User: The target is a DUF1832 domain-containing protein from Bacillales, possibly just one domain of it.

Target sequence: MANRRMSLSEQGKEILDLLTDALEIDRPMAVRIGLAKGISISTGQVNEDFAGGNKWTIPDGIIKDKEYLLFKHLIISEVKKPLTEDELHKHMILFIEKGLRKLKLDLDNKSSLEDFRLSVL

Starting nanobody sequence: QWQLVESGGGLVQAGGSLRLSCTASGFTVSSYNMGWYRQTAGNEREWVAFIDTDGIPDYADSVKGRFTISRDNAKNTVYLQMNSLKPEDTAVYYCAAIVDGTQEESWGQGTPVTVSS

Structure prediction before any mutation:
Amino acid sequence: MANRRMSLSEQGKEILDLLTDALEIDRPMAVRIGLAKGISISTGQVNEDFAGGNKWTIPDGIIKDKEYLLFKHLIISEVKKPLTEDELHKHMILFIEKGLRKLKLDLDNKSSLEDFRLSVL
Amino acid sequence: QWQLVESGGGLVQAGGSLRLSCTASGFTVSSYNMGWYRQTAGNEREWVAFIDTDGIPDYADSVKGRFTISRDNAKNTVYLQMNSLKPEDTAVYYCAAIVDGTQEESWGQGTPVTVSS
Repeated sequence: MANRRMSLSEQGKEILDLLTDALEIDRPMAVRIGLAKGISISTGQVNEDFAGGNKWTIPDGIIKDKEYLLFKHLIISEVKKPLTEDELHKHMILFIEKGLRKLKLDLDNKSSLEDFRLSVL
Repeated sequence: QWQLVESGGGLVQAGGSLRLSCTASGFTVSSYNMGWYRQTAGNEREWVAFIDTDGIPDYADSVKGRFTISRDNAKNTVYLQMNSLKPEDTAVYYCAAIVDGTQEESWGQGTPVTVSS
């Protein structure tokens, strides 16, 4: 039926699980934080190819209602063209993948876990 | 041929508990992301819970703290333990195996759950 599956690469999933531990949050929240981070650090669309296949499927409905509309608008503003729902989801997963990797770098570069948490939360 | 058979649904009073089972044949449940969904008449299916290949669960906000997904690899079965049931939990519950990004998913026929007030 509905085929709006978004999946993280192997590396993306590994980073997600690292971040859930470091931030003491669940995976749905970590996905939202990753998406927000990826958008905030980008200038335009994400062109990277994140190898590693479809390791973990992001559950449907994690991002709903007003939050979905907010992220949709932000993504369209970044890529500067109208998007179909399928195109939106392709861009959305790329922003998540980029954001997770940036958060991993931030975690690796902080002098303490508390400093990392304050910078993200 | 891959098959999923849900069972354990029924009528229960608010505050009660049920355990749903989803037994798979044709594949090994631990090799795939497995999930529970639910659907009321006239609405799209709503995600309820996932268990990934590493056995790590995820839950929808509406069921977190009340529902527990688990897996018994020896029986090739996924469970949904539903506690503190509410009338809003009334739905047909479906088990799903999430295969690769091609979206060819395997679904059961569903097991109805009715929670009376």

All structures and effects on binding here are a model's predictions, presumably reasonable but not measured.

With Thr53→Gln/Asp58→Trp, would the binder hold the target more firmly?

Expert: No, it is predicted to hold less firmly. Both positions lie in the binder's CDR2 loop, with residues numbered sequentially along each chain. Thr53 only grazes target Lys55, but Asp58 rests against target Arg27 and forms a salt bridge with it. Tryptophan cannot keep that charge pair, though the variant has no reliable placement and neither substitution is tested alone.

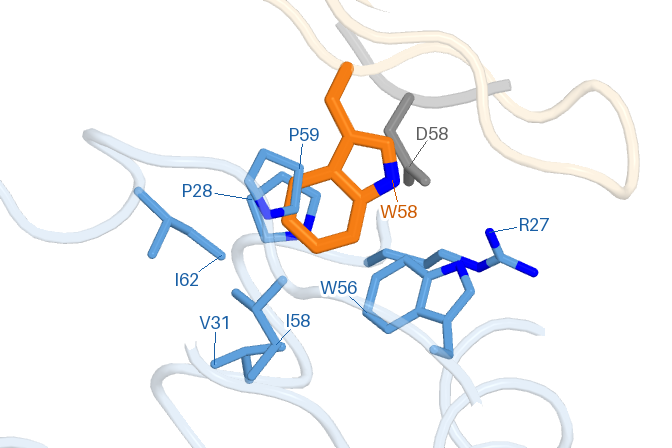
Asp58→Trp near target Arg27, Pro28 and Pro59, with the old side chain gray, the new one orange and target residues blue. In every panel, a dashed line is a polar contact in that particular model; the text follows the consensus of the predictions, so the two can differ.

User: If we make Ile56→Glu, do we lose affinity?

Expert: Yes, predicted affinity falls. Ile56 in CDR2 lies against target Arg27, and the two also share a backbone hydrogen bond. Glutamate might seem a natural partner for arginine, but the model cannot dock this variant with confidence. The position may need a nonpolar surface against the arginine more than it needs another charge.

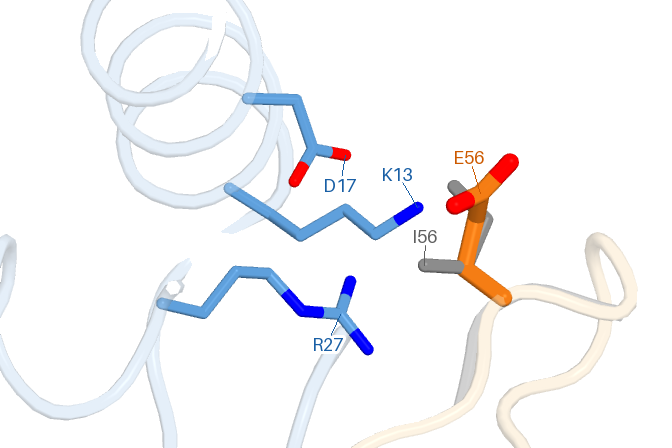
Ile56→Glu overlaid on the earlier pose, with target Lys13, Asp17 and Arg27.

User: True or false: Asp58→Arg/Ile98→Leu would boost affinity.

Expert: False; computed affinity goes down. Arginine replaces the acid that pairs with target Arg27, so repulsion is plausible. Leucine also reshapes a CDR3 side chain that sits against target Arg5 and Thr57. The new contacts are uncertain, and either substitution could contribute.

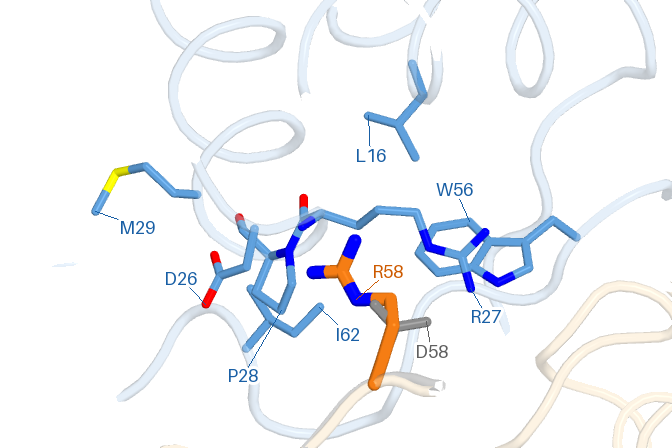
Asp58→Arg overlaid on the earlier pose, with target Asp26, Arg27 and Pro28.

User: Would Asp58→Arg/Gly101→Arg bind any differently from the incumbent?

Expert: Yes, more weakly, by prediction. Gly101 in CDR3 has no consistent target contact to lose, while position 58 again gives up its salt bridge to target Arg27. That makes the shared charge reversal a suspect, but it is never isolated, and no dependable pose emerges.

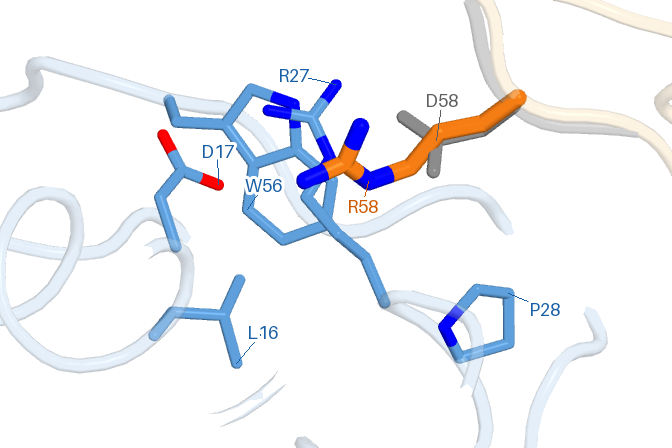
Asp58→Arg overlaid on the earlier pose, with target Asp17, Arg27 and Trp56.

User: Does Asp54→Leu help or hurt?

Expert: It hurts predicted binding, so the starting design remains the incumbent. Asp54 in CDR2 forms a salt bridge with target Lys13. Leucine has a similar branched shape but no charge, and losing that pairing may be why the model cannot settle on a placement.

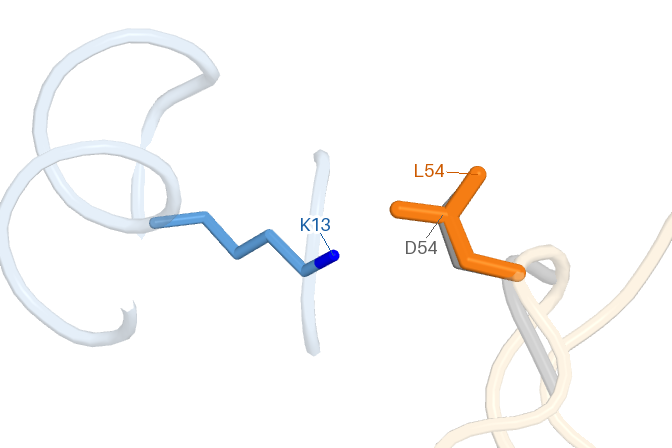
Asp54→Leu overlaid on the earlier pose, with target Lys13.

User: Would Asp58→Tyr/Gln103→Gly be a step backward?

Expert: No, it is a large predicted step forward, and this design becomes the incumbent. Position 58 trades its salt bridge with target Arg27 for packing against target Pro28 and Pro59, and proline rings are good partners for an aromatic face. In CDR3, Gln103 only brushes target Asn3, and Gly103 brushes Asn3 and Arg5.

The binder also shifts. Its Trp47 moves from target Pro59 to Gly61, its Asp52 loses a salt bridge to target Lys13 and gains a hydrogen bond to target Trp56, and its Asp54 now leans on target Arg27. Binder Ile56 loses the backbone hydrogen bond with that arginine. The tyrosine packing is an appealing explanation, but glycine may also help CDR3 adjust, so the credit belongs to the pair.

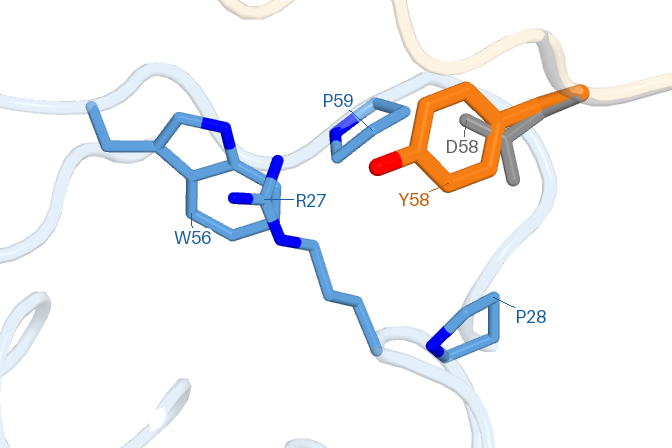
Asp58→Tyr with the old binder overlaid on the new pose, beside target Arg27, Pro28, Trp56 and Pro59.

User: With Glu105→Tyr added, would the binder hold on more firmly?

Expert: No, far less firmly in the model. In the incumbent, Glu105 of CDR3 forms salt bridges with target Arg4 and Arg5. Tyrosine can stack against arginine but cannot balance its charge, and the variant finds no convincing pose. The acid appears to be an important anchor.

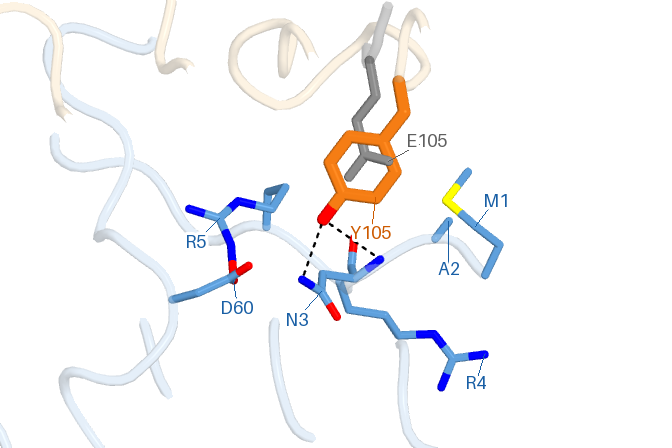
Glu105→Tyr with target Asn3, Arg4, Arg5 and Asp60.

User: If we make Gly101→Glu/Glu105→Tyr, do we lose affinity?

Expert: Yes, predicted affinity falls sharply. Binder Gly101 now lightly touches target Asn3, Ser7, Asn54 and Thr57. Putting an acid there preserves the loop's net charge, but apparently does not replace the bridges from Glu105 to target Arg4 and Arg5. Where the new side chains sit is unresolved.

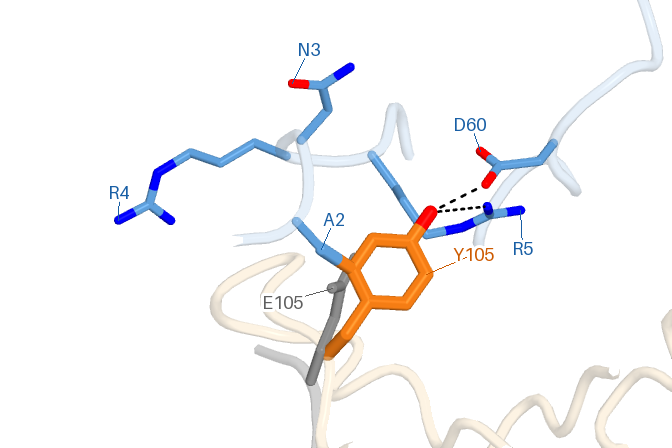
Glu105→Tyr with target Ala2, Asn3, Arg4, Arg5 and Asp60.

User: True or false: Ile56→Gly would boost affinity.

Expert: False; expected affinity goes far down. Binder Ile56 still rests on target Arg27, and glycine removes that side chain while loosening the backbone. No trustworthy complex results. Together with the glutamate result, this suggests that nonpolar bulk matters here.

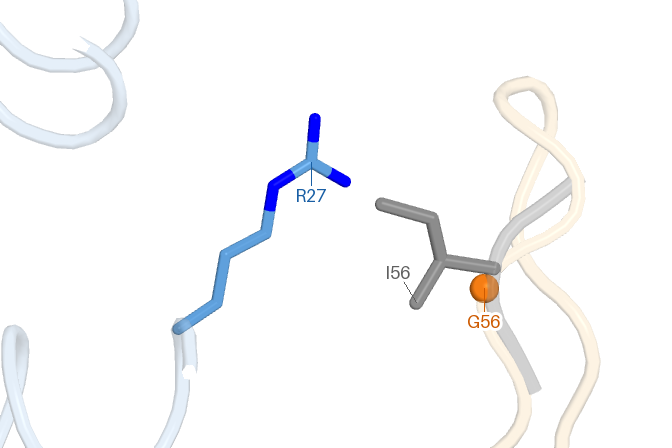
Ile56→Gly beside target Arg27.

User: Would Ile56→Gly/Glu105→Tyr bind any differently from the incumbent?

Expert: Yes, it is predicted to bind much more weakly, with no clear placement. It removes both the isoleucine against target Arg27 and the acid paired with target Arg4 and Arg5. Each substitution is costly alone, and neither rescues the other.

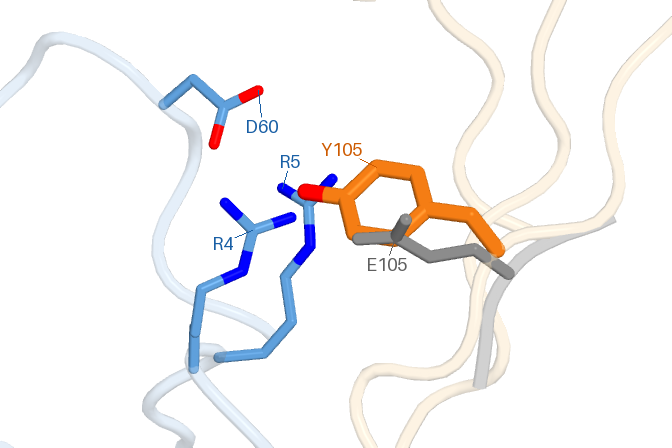
Glu105→Tyr overlaid on the earlier pose, with target Arg4, Arg5 and Asp60.

User: Does Thr53→Ser/Glu105→Tyr help or hurt?

Expert: It hurts modelled binding badly. Binder Thr53 only skims target Trp56, and serine keeps its hydroxyl while dropping a methyl group. The pose is uncertain, but losing the Glu105 salt bridges could explain the result, so little can be said about serine itself.

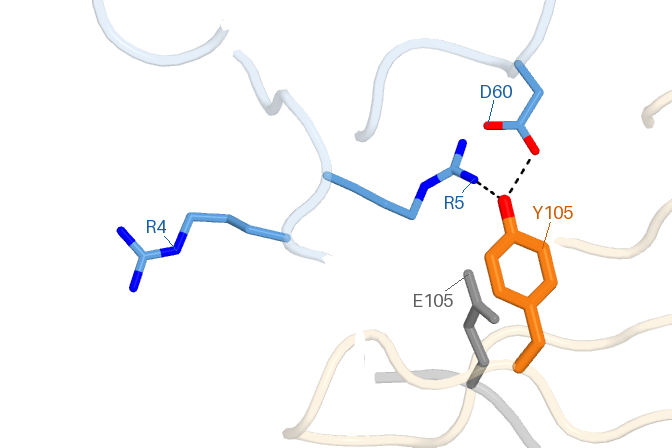
Glu105→Tyr beside target Arg4, Arg5 and Asp60.

User: Would Pro57→Ile/Glu105→Tyr be a step backward?

Expert: Yes, predicted binding worsens greatly. Pro57 in CDR2 makes no lasting target contact, although its rigidity may help position binder Ile56 and Tyr58. With no reliable structure, any effect of isoleucine cannot be separated from removing the acid that faces target Arg4 and Arg5.

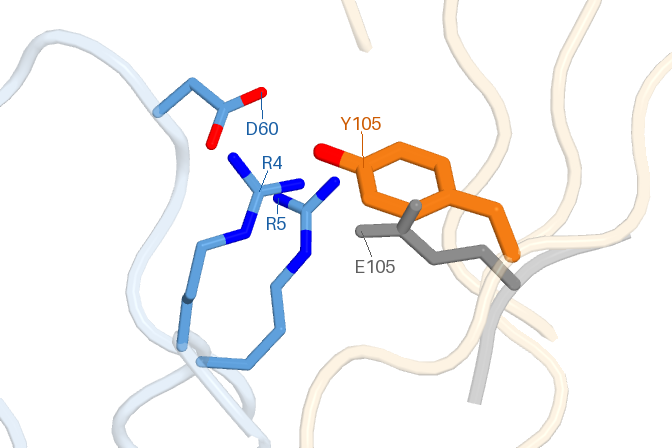
Glu105→Tyr superimposed on the earlier pose, near target Arg4, Arg5 and Asp60.

User: With Val99→Asn/Glu105→Tyr, would the binder hold on more firmly?

Expert: No, the computed hold is far weaker. Val99 in CDR3 has only a glancing contact with target Thr57, whereas Glu105 again loses its pairing with the target's arginines. The model cannot place this variant, and the tyrosine alone is enough for a large drop.

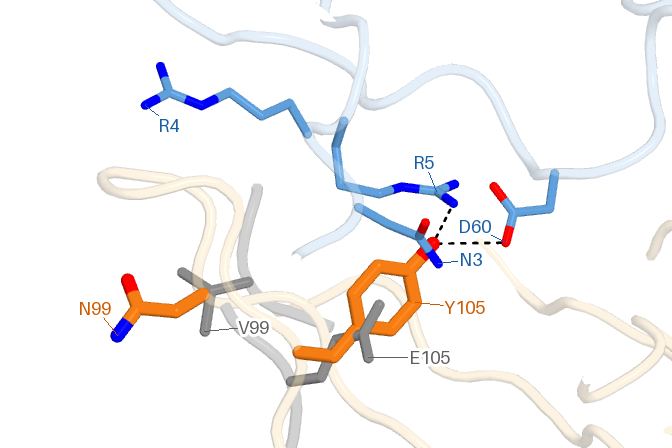
Val99→Asn/Glu105→Tyr with target Asn3, Arg4, Arg5 and Asp60.

User: If we make Thr53→Gln/Asp54→Leu, do we lose affinity?

Expert: Yes, predicted affinity falls steeply, and the pose becomes uncertain. In the incumbent, Asp54 bridges both target Lys13 and Arg27, which seems to outweigh the like charge of nearby target Asp17. Binder Thr53 hardly reaches target Trp56. Leucine is the likelier cause, since it also sets back the starting design, though glutamine may contribute.

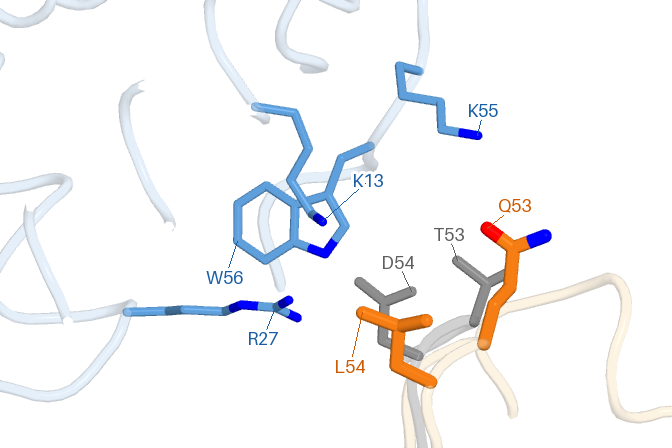
Thr53→Gln/Asp54→Leu overlaid on the earlier pose, with target Lys13, Arg27, Lys55 and Trp56.

User: True or false: Thr102→Leu would boost affinity.

Expert: False; modelled affinity drops a long way. Thr102 in CDR3 has a backbone hydrogen bond with target Asn3. Leucine could in principle keep such a bond, so the contacts do not readily explain the loss. The small, branched threonine may support the loop's shape, but there is no dependable pose to check.

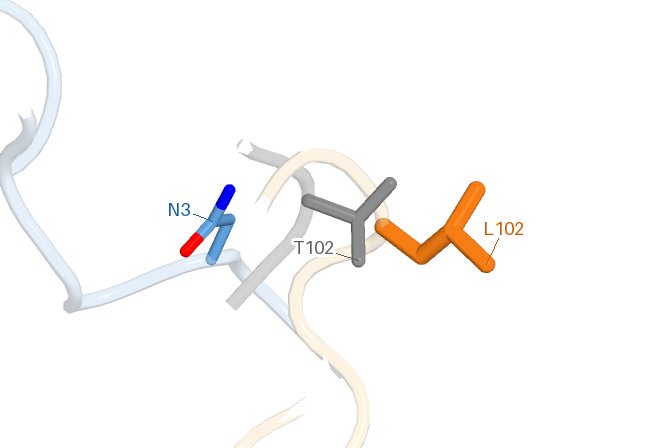
Thr102→Leu overlaid on the earlier pose, beside target Asn3.

User: Would Gly101→Glu alone bind any differently from the incumbent?

Expert: Yes, far more weakly in the prediction, even with Glu105 intact. Binder Gly101 sits just within reach of target Asn3, Ser7, Asn54 and Thr57. Glutamate may crowd that spot or disfavor a backbone turn that glycine allows, though its own contacts are unresolved.

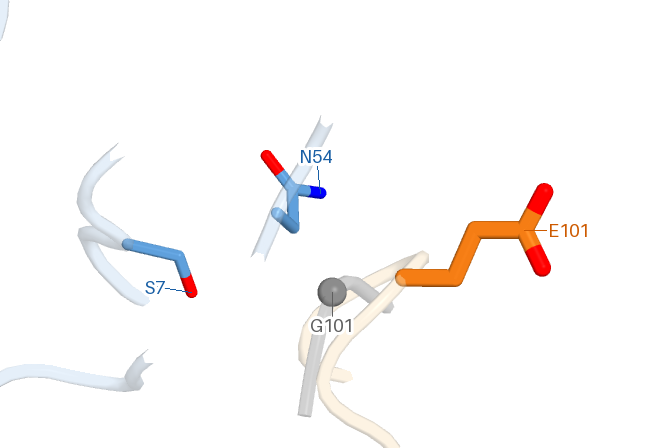
Gly101→Glu with target Ser7 and Asn54.

User: Does Val99→Asn alone help or hurt?

Expert: It helps predicted binding, and joins Tyr58 and Gly103 in the new incumbent. Asparagine, like valine, only grazes target Thr57, so direct contacts do not explain the gain. It might favor a useful CDR3 conformation. Its earlier pairing with Glu105→Tyr shows how a damaging substitution can hide a useful one.

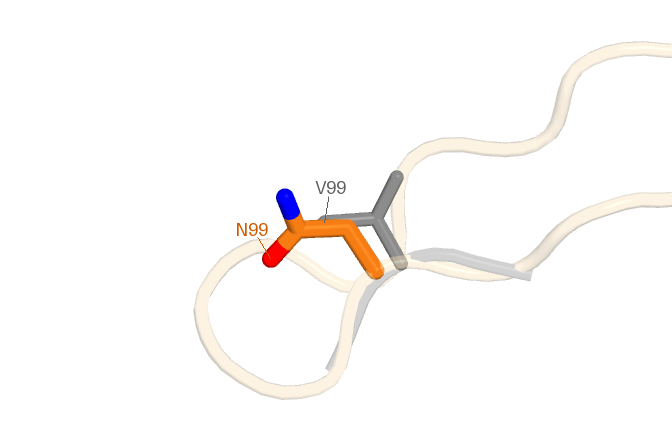
Val99→Asn, with no target residue close enough to be drawn.

User: Would Tyr58→Phe/Gly101→Glu be a step backward?

Expert: Yes, expected binding worsens greatly, and no clear pose emerges. Phenylalanine keeps the ring that meets target Pro28 and Pro59, losing only the hydroxyl. Binder Gly101 now has a backbone hydrogen bond with target Asn54. Glutamate there is very costly alone in the previous incumbent, so it is the probable cause, and the hydroxyl's value remains open.

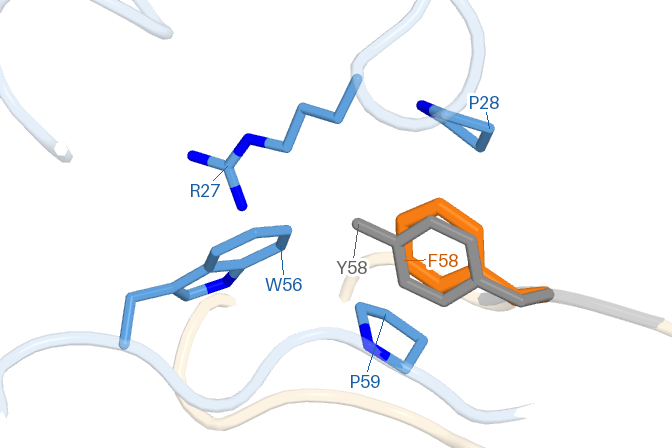
Tyr58→Phe overlaid on the earlier pose, with target Arg27, Pro28, Trp56 and Pro59.

User: Which design comes out best, and what does this target want from a binder?

Expert: The best design carries Asp58→Tyr/Val99→Asn/Gln103→Gly. It is predicted to bind far better than the start, with a confidently modelled interface.

Final sequence: QWQLVESGGGLVQAGGSLRLSCTASGFTVSSYNMGWYRQTAGNEREWVAFIDTDGIPYYADSVKGRFTISRDNAKNTVYLQMNSLKPEDTAVYYCAAINDGTGEESWGQGTPVTVSS

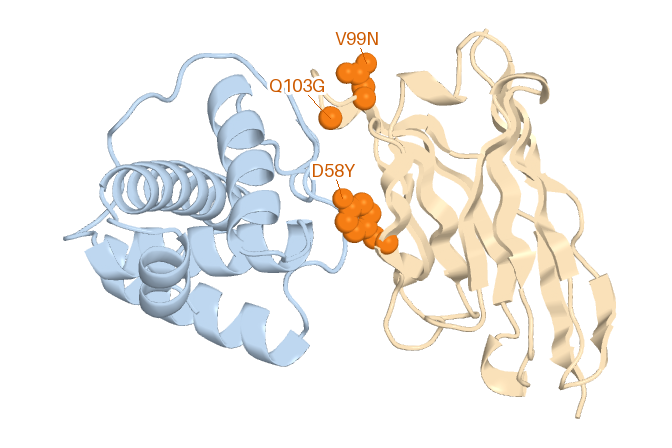
The whole final complex, with the target pale blue, the binder pale orange and the side chains that differ from the start as orange spheres.

The predictions favor well-placed acids facing the target's basic residues: binder Asp54 with Lys13 and Arg27, Asp52 with Arg27, and Glu105 with Arg5. Alongside these, they favor nonpolar bulk at binder position 56 against target Arg27, and tyrosine at 58 against target Pro28 and Pro59, whose gain is seen only together with Gly103.

In CDR3, they favor Asn99, Gly101 and Thr102, perhaps for loop shape. That loop also sets Ile98 against target Arg5 and lets Asp100 hydrogen bond to target Thr57. Several untested binder positions add to the modelled interface: Asn33 hydrogen bonds to target Thr57, the aromatics Tyr37, Trp47 and Phe50 cover target Pro59 to Gly61, and Asp61 pairs with target Lys64.

The predictions argue against replacing the binder's acids at 54 and 105 with leucine and tyrosine respectively, putting glutamate or glycine at 56, or introducing glutamate at 101 or leucine at 102. Arginine at 58 also looks unfavorable, though it is only tried in combination.